The target is urease from Helicobacter, an enzyme that hydrolyses urea; the sequence may cover only one domain.

Target sequence: MKLTPKEQEKFLLYYAGEVARKRKEEGLKLNQPEAIAYISAHIMDEARRGKKTVAQLMEECVHFLKKDEVMPGVGNMVPDLGVEANFPDGTKLVTVNWPIEPDDFKAGEIKFASDKDIELNAGKEITELKVTNKGPKSLHVGSHFHFFEANRALEFDREKAYGKRLDIPSGNTLRIGAGETKTVHLIPIGGSKKIIGMNGLLNGIADDLHKQKALEKAKHHGFIK

The design begins as a 63-residue helical minibinder.

Starting sequence: MSEEERELAERLRRFFREARRKGEFPFFRQFNVDTDDFIEFLVEIILDDPELREEYEEFLERH

Predicted starting complex, target first:
Amino acid sequence: MKLTPKEQEKFLLYYAGEVARKRKEEGLKLNQPEAIAYISAHIMDEARRGKKTVAQLMEECVHFLKKDEVMPGVGNMVPDLGVEANFPDGTKLVTVNWPIEPDDFKAGEIKFASDKDIELNAGKEITELKVTNKGPKSLHVGSHFHFFEANRALEFDREKAYGKRLDIPSGNTLRIGAGETKTVHLIPIGGSKKIIGMNGLLNGIADDLHKQKALEKAKHHGFIK
Amino acid sequence: MSEEERELAERLRRFFREARRKGEFPFFRQFNVDTDDFIEFLVEIILDDPELREEYEEFLERH
Repeated sequence: MKLTPKEQEKFLLYYAGEVARKRKEEGLKLNQPEAIAYISAHIMDEARRGKKTVAQLMEECVHFLKKDEVMPGVGNMVPDLGVEANFPDGTKLVTVNWPIEPDDFKAGEIKFASDKDIELNAGKEITELKVTNKGPKSLHVGSHFHFFEANRALEFDREKAYGKRLDIPSGNTLRIGAGETKTVHLIPIGGSKKIIGMNGLLNGIADDLHKQKALEKAKHHGFIK
Repeated sequence: MSEEERELAERLRRFFREARRKGEFPFFRQFNVDTDDFIEFLVEIILDDPELREEYEEFLERH
């Protein structure tokens, strides 16, 4: 196919949206880029149909995806989304606020019981790990993501990450490029330490009782070699 | 991943990063979204589809 750059932009976005739609139909919770592609393709398709205004699309796409349709924290990472879409009368920008229903946490953050939990985290043990991305693609890990459950392409002493998150500013992400090794610092997840199935390795309280089962499940699914 | 796939992935990353810098993809021009994750997703789906992979190999040779 001999696409110009502009033709490629539209084609690839529609294709990415179709991939995301199929994954959602198969029961997968969408990650951030999949969710964005899903919503963007919907907006572009509705714009082309010409039966809705920009204002109508903006309104109807608020919480277009629900929090149980995406990986935990994905909704909090996308406070707004802009989509350039072709309407019958021209190309227009559709801006949607909160297109994905957020969790009760700050962006990428595990819900804390109180501000005292945040203060206690500042004084808690810091775990230093070397993390190598063995995969072919750059990976991002959010500030409040349960690091134990990070993508299986990331190689590190995964047991030491149990019940912990990145020690970076709330709402930020850490990027680890293909083949890159970074030294990261982890801190305990505060509050109740309840983890809701980010990659399905732990659905419960992150404590010593559940740790052994999570380790066995991680080995079974290739998170730990 | 083969060395050929790793080389194509990096060429695609460079292409998409340059497109982002130029504002060519509408998605890249907007919002508090980490577009690096989106670029990696695009690379993934291109490499996973043999016909799309071939199309992009040819496209990158022209551009």

The site is a largely helical surface near the target's N-terminus, including Glu9, Leu12, Leu13, Tyr15, Pro33 and Ile36, bordered by strand residues Leu81 and Gly82. All structures and outcomes here are computed predictions, and none is measured. Each trial makes replacements in the template, the best binder so far.

Trial 1 changes Pro26 to Tyr in helix 2, and Phe38 to Ser and Glu40 to Tyr in helix 3. Predicted affinity declines. The binder shifts, and Tyr26 reaches target Glu9, Leu13 and Glu84, while position 40 stays unengaged. Ser38 only grazes target Pro33, where the phenyl ring covered Pro33 and Ala37; that lost hydrophobic contact may outweigh the gains. The template stays.

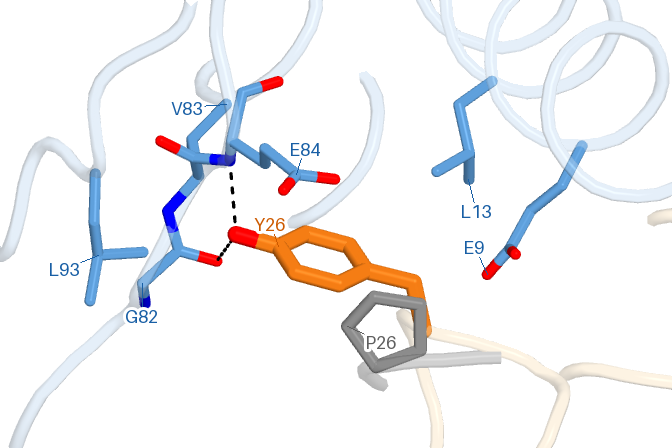
Pro26 to Tyr near target Glu9, Leu13 and Glu84, with the old side chain gray, the new one orange and target residues blue. Here and below, any dashes link polar atoms that lie close in one sampled model; a bond that most other predictions lack is treated as absent in the text.

Trial 2 changes loop residue Phe25 to His and Leu52 to Asp in helix 4. Against the template, predicted affinity falls sharply. No reliable bound arrangement emerges, so the new contacts are unknown. Phe25 lay against target Glu9, and Leu52 against Phe11 and Tyr15, where a carboxylate would plausibly be costly to bury. Neither replacement is kept.

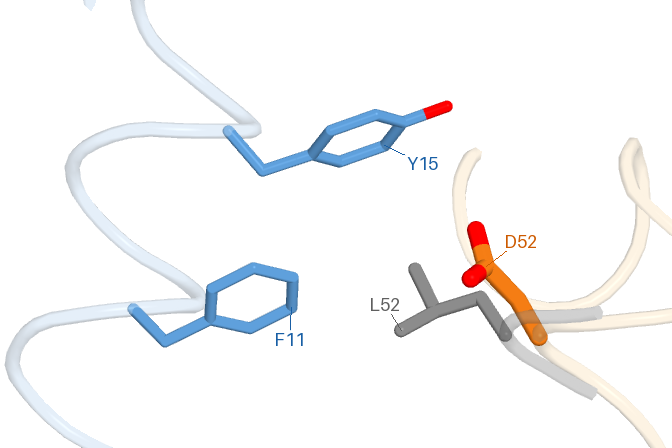
Leu52 to Asp, overlaid on the earlier pose beside target Phe11 and Tyr15.

Trial 3 changes Ala9 to Phe in helix 1 and Arg62 to Lys in helix 4. Modelled engagement of the target is essentially unchanged. Position 9 makes no lasting contact either way, and Lys62 sits near the like charge of target Lys2, which the arginine touched. As the binder shifts, its Phe38 gains target Leu13 and Ile36 while helix 4 loses packing on Pro5 and Gln8, perhaps an even trade. The template stands.

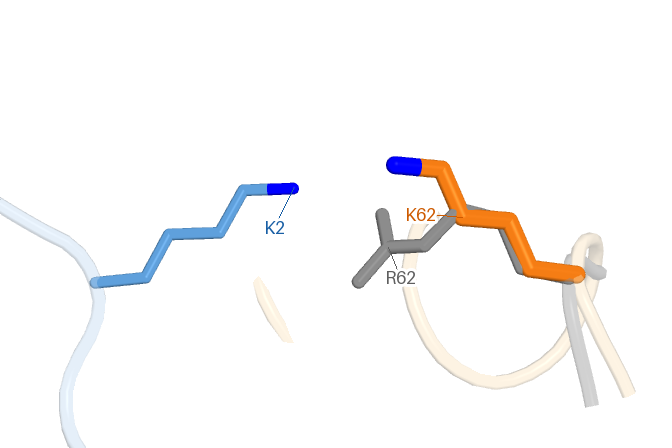
Arg62 to Lys beside target Lys2.

Trial 4 changes Phe15 to Leu in helix 1, Phe38 to Tyr, and Glu55 to Lys in helix 4. The variant is predicted to bind about as well. Position 15 stays off the target, Lys55 reaches target Met1, and other helix 4 contacts drop away. Tyr38 keeps target Pro33 and trades Ala37 for Ile36, suggesting that either aromatic ring serves here. Nothing is carried forward.

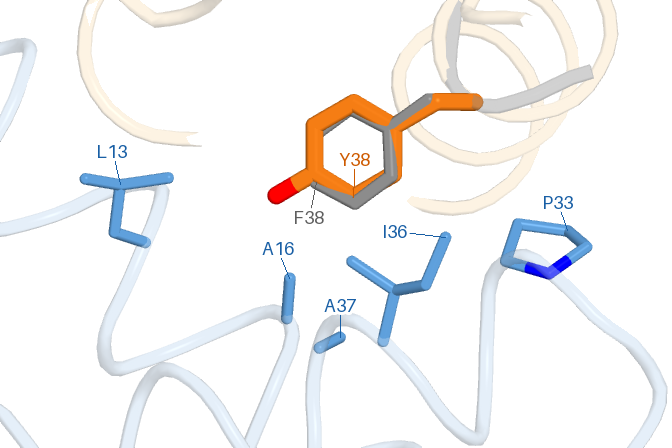
Phe38 to Tyr near target Pro33, Ile36 and Ala37.

Trial 5 changes loop residue Phe31 to Asn and Arg62 to Ala. Predicted affinity improves greatly. Phe31 rested on target Leu81, Gly82 and Thr95; Asn31 instead hydrogen-bonds to the Gly82 backbone, a natural partner for an amide. Ala62 gives up target Lys2, removing a positive charge beside it. The binder resettles, bringing its Pro26 onto target Lys6 and Phe38 onto Leu13. Either replacement could be responsible, and both enter the template.

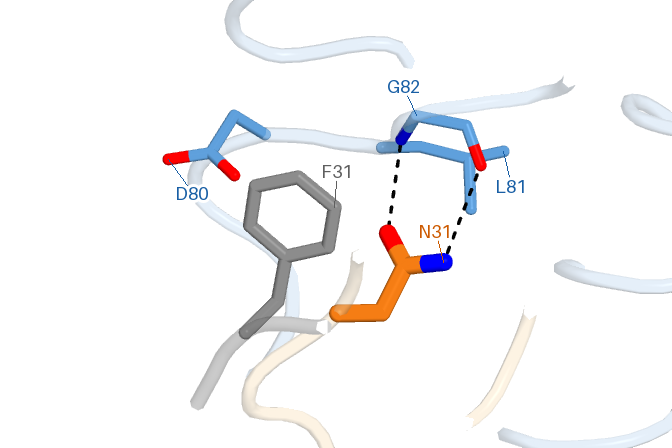
Phe31 to Asn beside target Leu81 and Gly82.

Trial 6 changes Phe27 to Trp in helix 2 and Tyr56 to Trp in helix 4. Relative to the new template, this lowers predicted affinity. Phe27 fits among target Glu9, Leu13, Ile36 and Leu81, with a backbone hydrogen bond to Glu9. Trp27 retains only Leu13, as though the indole were too large. Trp56 loses the tyrosine's hydrogen bond to target Gln8. Both are dropped.

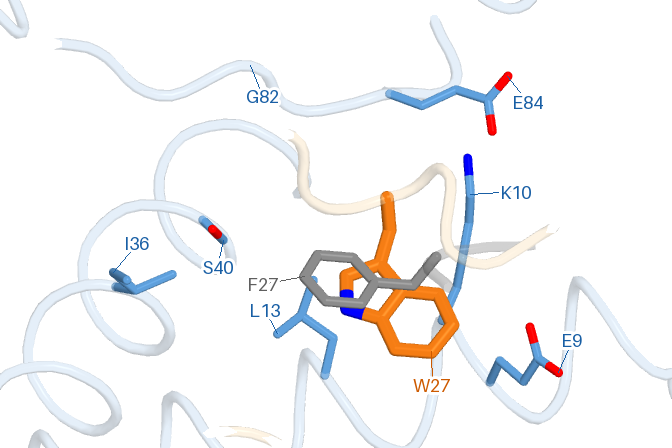
Phe27 to Trp near target Glu9, Leu13 and Ile36.

Trial 7 changes Leu42 to Phe and Ile45 to Val in helix 3, and Phe59 to Trp in helix 4. Modelled engagement strengthens. Leu42 touched only target Leu12, whereas Phe42 spans Leu12 and Leu13. Val45 preserves contact with target Tyr15, Ala16 and Val19, and Trp59 stays on Met1. Binder Phe28 also gains a backbone hydrogen bond to target Glu9. Broader coverage of the leucines is a plausible cause, though not isolated. All three join the template.

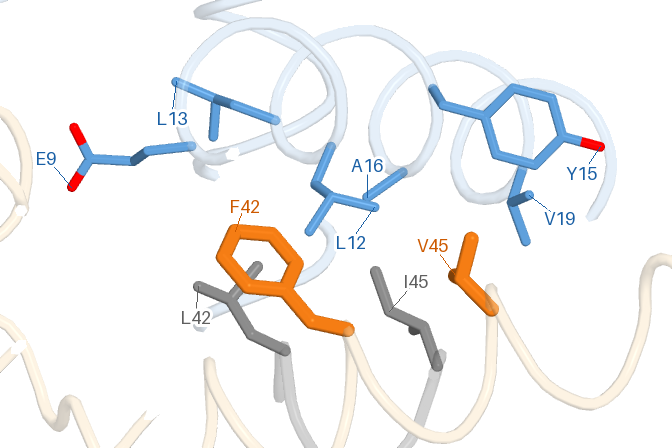
Leu42 to Phe and Ile45 to Val against target Leu12, Leu13, Tyr15, Ala16 and Val19.

Trial 8 changes Pro26 to Thr and Gln30 to Tyr, both in helix 2. The variant is predicted to bind much worse. Thr26 swaps packing on target Lys6 for hydrogen bonds to Glu9, and Tyr30 reaches Glu84 and Leu93. However, binder Phe28 loses its bond to Glu9, and Phe38 and Phe41 lose target Leu13 and Val19, respectively. Exposed hydrogen bonds compete with water and may not repay such losses. The template stays.

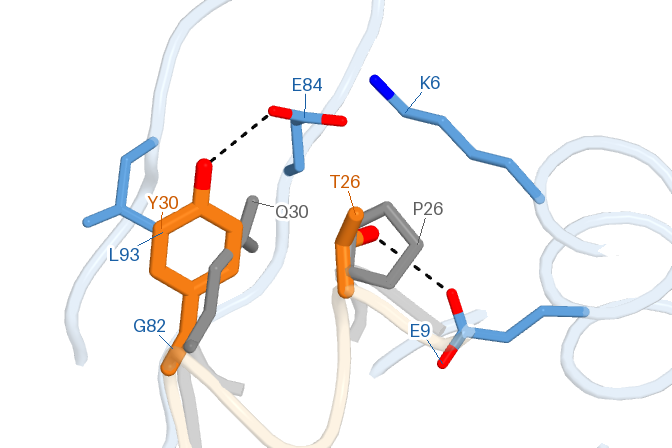
Pro26 to Thr and Gln30 to Tyr near target Lys6, Glu9, Glu84 and Leu93.

Trial 9 changes Pro26 to Thr, Phe27 to Ile, and Thr35 to Glu in helix 3. Predicted affinity declines steeply. Thr26 bonds to target Glu9 and Glu84, and position 35 remains unengaged. Ile27 keeps the backbone bond but packs only against target Ile36, probably underfilling the ring's space. Binder Phe28 again loses its bond to Glu9, hinting that proline helps position this helix. None is kept.

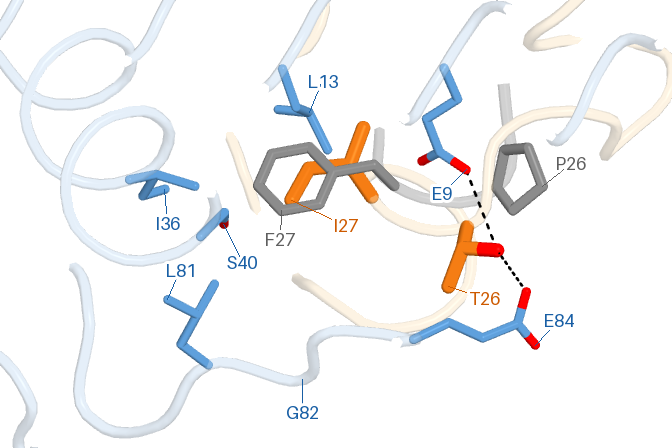
Phe27 to Ile and Pro26 to Thr near target Glu9, Ile36 and Glu84.

Trial 10 changes loop residue Glu24 to Gln and Phe28 to Ile in helix 2. With the template as baseline, predicted affinity drops. Position 24 still rests on target Pro5, and position 28 still bonds through its backbone to Glu9, so the contacts do not explain the result. The template is retained.

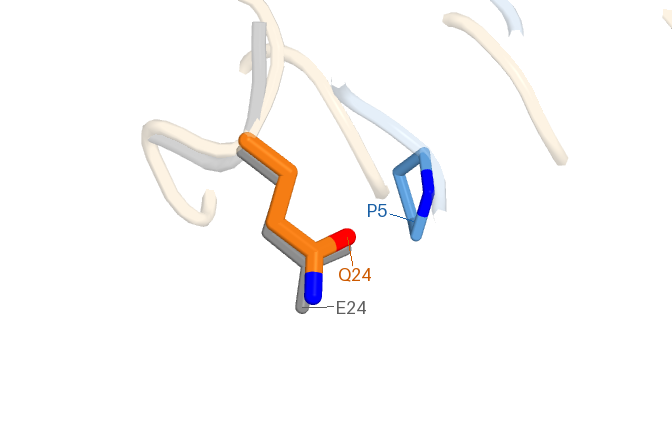
Glu24 to Gln beside target Pro5.

Trial 11 changes Phe25 to Tyr, Phe27 to Met and Phe42 to Val. Modelled engagement wanes markedly. Tyr25 leaves target Pro5 and hydrogen-bonds to Gln8. Met27 loses target Ile36 and Leu81, and Val42 loses Leu13. Removing two rings likely leaves the hydrophobic centre poorly covered. All three are discarded.

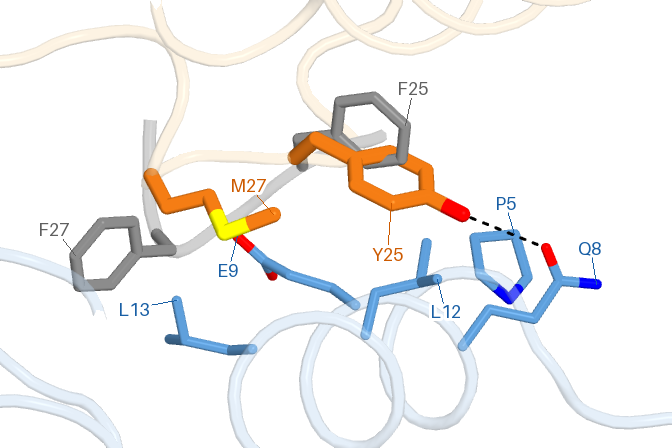
Phe27 to Met and Phe25 to Tyr near target Pro5, Gln8, Glu9 and Leu13.

Trial 12 changes Phe25 to Leu and Asp37 to Ala in helix 3. The variant is predicted to bind better. Leu25 keeps target Pro5 and Glu9, and Ala37 keeps Pro33, while binder Phe15 gains target Pro5. The contacts change little, but alanine favors a helix and removes a charge from beside a nonpolar ring, which may help. Both pass into the template.

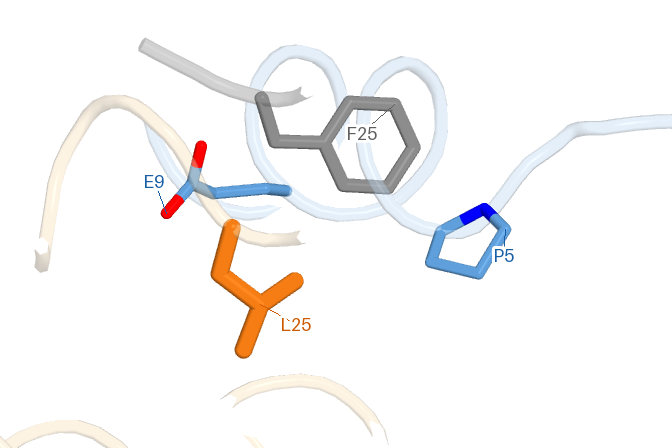
Phe25 to Leu against target Pro5 and Glu9.

Trial 13 changes Arg13 to Leu in helix 1, loop residue Asp34 to Ser, and Ala37 to Leu. Predicted affinity declines greatly. The binder's new Leu13 only brushes target Met198, and Ser34 loses the backbone hydrogen bond to target Gln32. Leu37 still meets target Pro33, but its bulk may contribute to the binder's shift. The template stands.

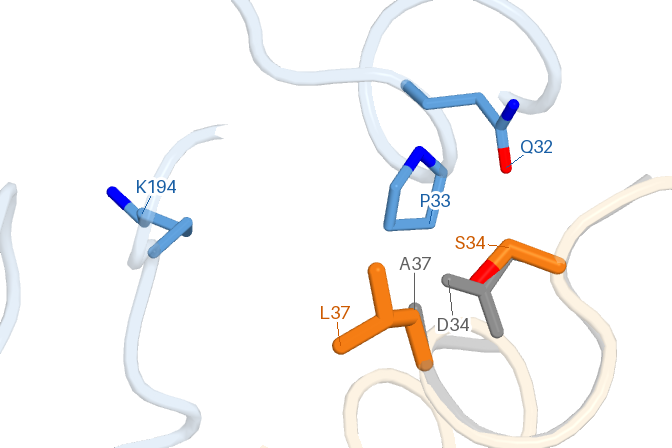
Ala37 to Leu and Asp34 to Ser beside target Gln32 and Pro33.

Trial 14 changes Phe16 to Leu in helix 1 and Phe27 to Arg. Against the template, this lowers predicted affinity substantially. Leu16 scarcely reaches target Leu12, on which the ring rested. Arg27 loses the packing and backbone bond of Phe27, merely skimming target Leu81, Gly82 and Leu93. A charged side chain seems ill suited to this largely nonpolar space. Neither is kept.

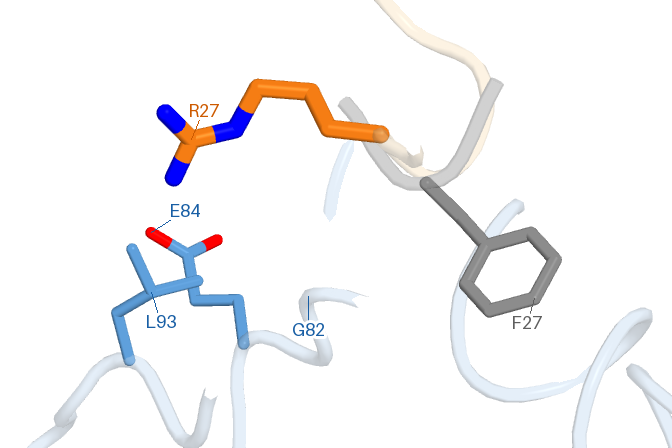
Phe27 to Arg near target Gly82, Glu84 and Leu93.

Trial 15 changes Phe42 to Tyr and Leu52 to Ala. Modelled engagement weakens. Tyr42 keeps both target leucines and adds Ala16, though its hydroxyl may be awkward in nonpolar surroundings. Ala52 no longer reaches target Phe11 and Tyr15; together with trial 2, this suggests a need for hydrophobic bulk there. The template stays.

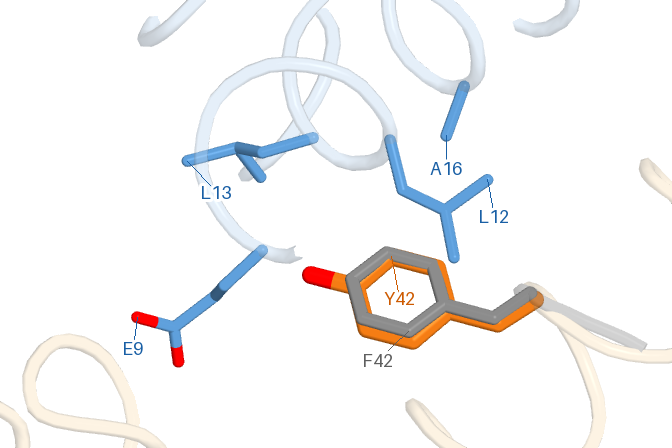
Phe42 to Tyr against target Leu12, Leu13 and Ala16.

The best design is the template from trial 12, which carries the replacements of trials 5, 7 and 12. It has a confidently modelled interface and is predicted to bind far better than the start.

Final sequence: MSEEERELAERLRRFFREARRKGELPFFRQNNVDTDAFIEFFVEVILDDPELREEYEEWLEAH

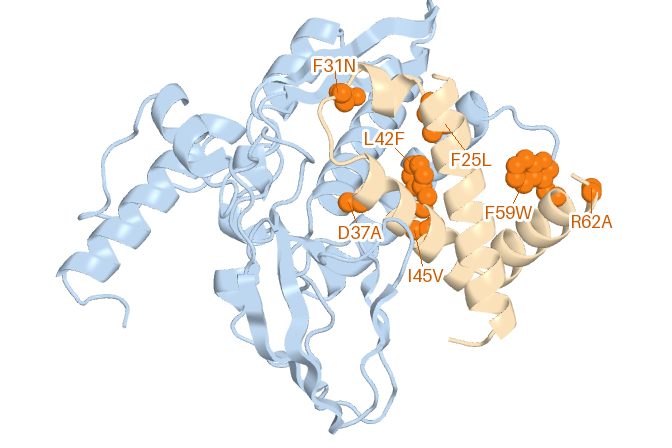
The final complex, with the target pale blue, the binder pale orange and side chains that differ from the start as orange spheres.

Replacements always come in groups, so preferences at single positions are inferences. The predictions favor a binder with an aromatic centre: Phe27 among target Leu13, Ile36 and Leu81, Phe42 across Leu12 and Leu13, Phe16 on Leu12, and Phe38 and Phe41 around Pro33. Binder Val45 and Leu52 extend this hydrophobic cover to target Val19, Tyr15 and Phe11. At the edges, the predictions favor binder Leu25, Pro26 and small Ala37, with an amide at position 31 facing the target Gly82 backbone. The best design also keeps hydrogen bonds from helix 2's backbone to target Glu9, from Asp34 to Gln32, from Asp49 to Tyr15 and from Tyr56 to Gln8, plus a salt bridge from Glu44 to target Arg23. The predictions argue against resizing or charging Phe27, shrinking positions 38, 42 or 52, and trading hydrophobic packing for extra hydrogen bonds at the rim.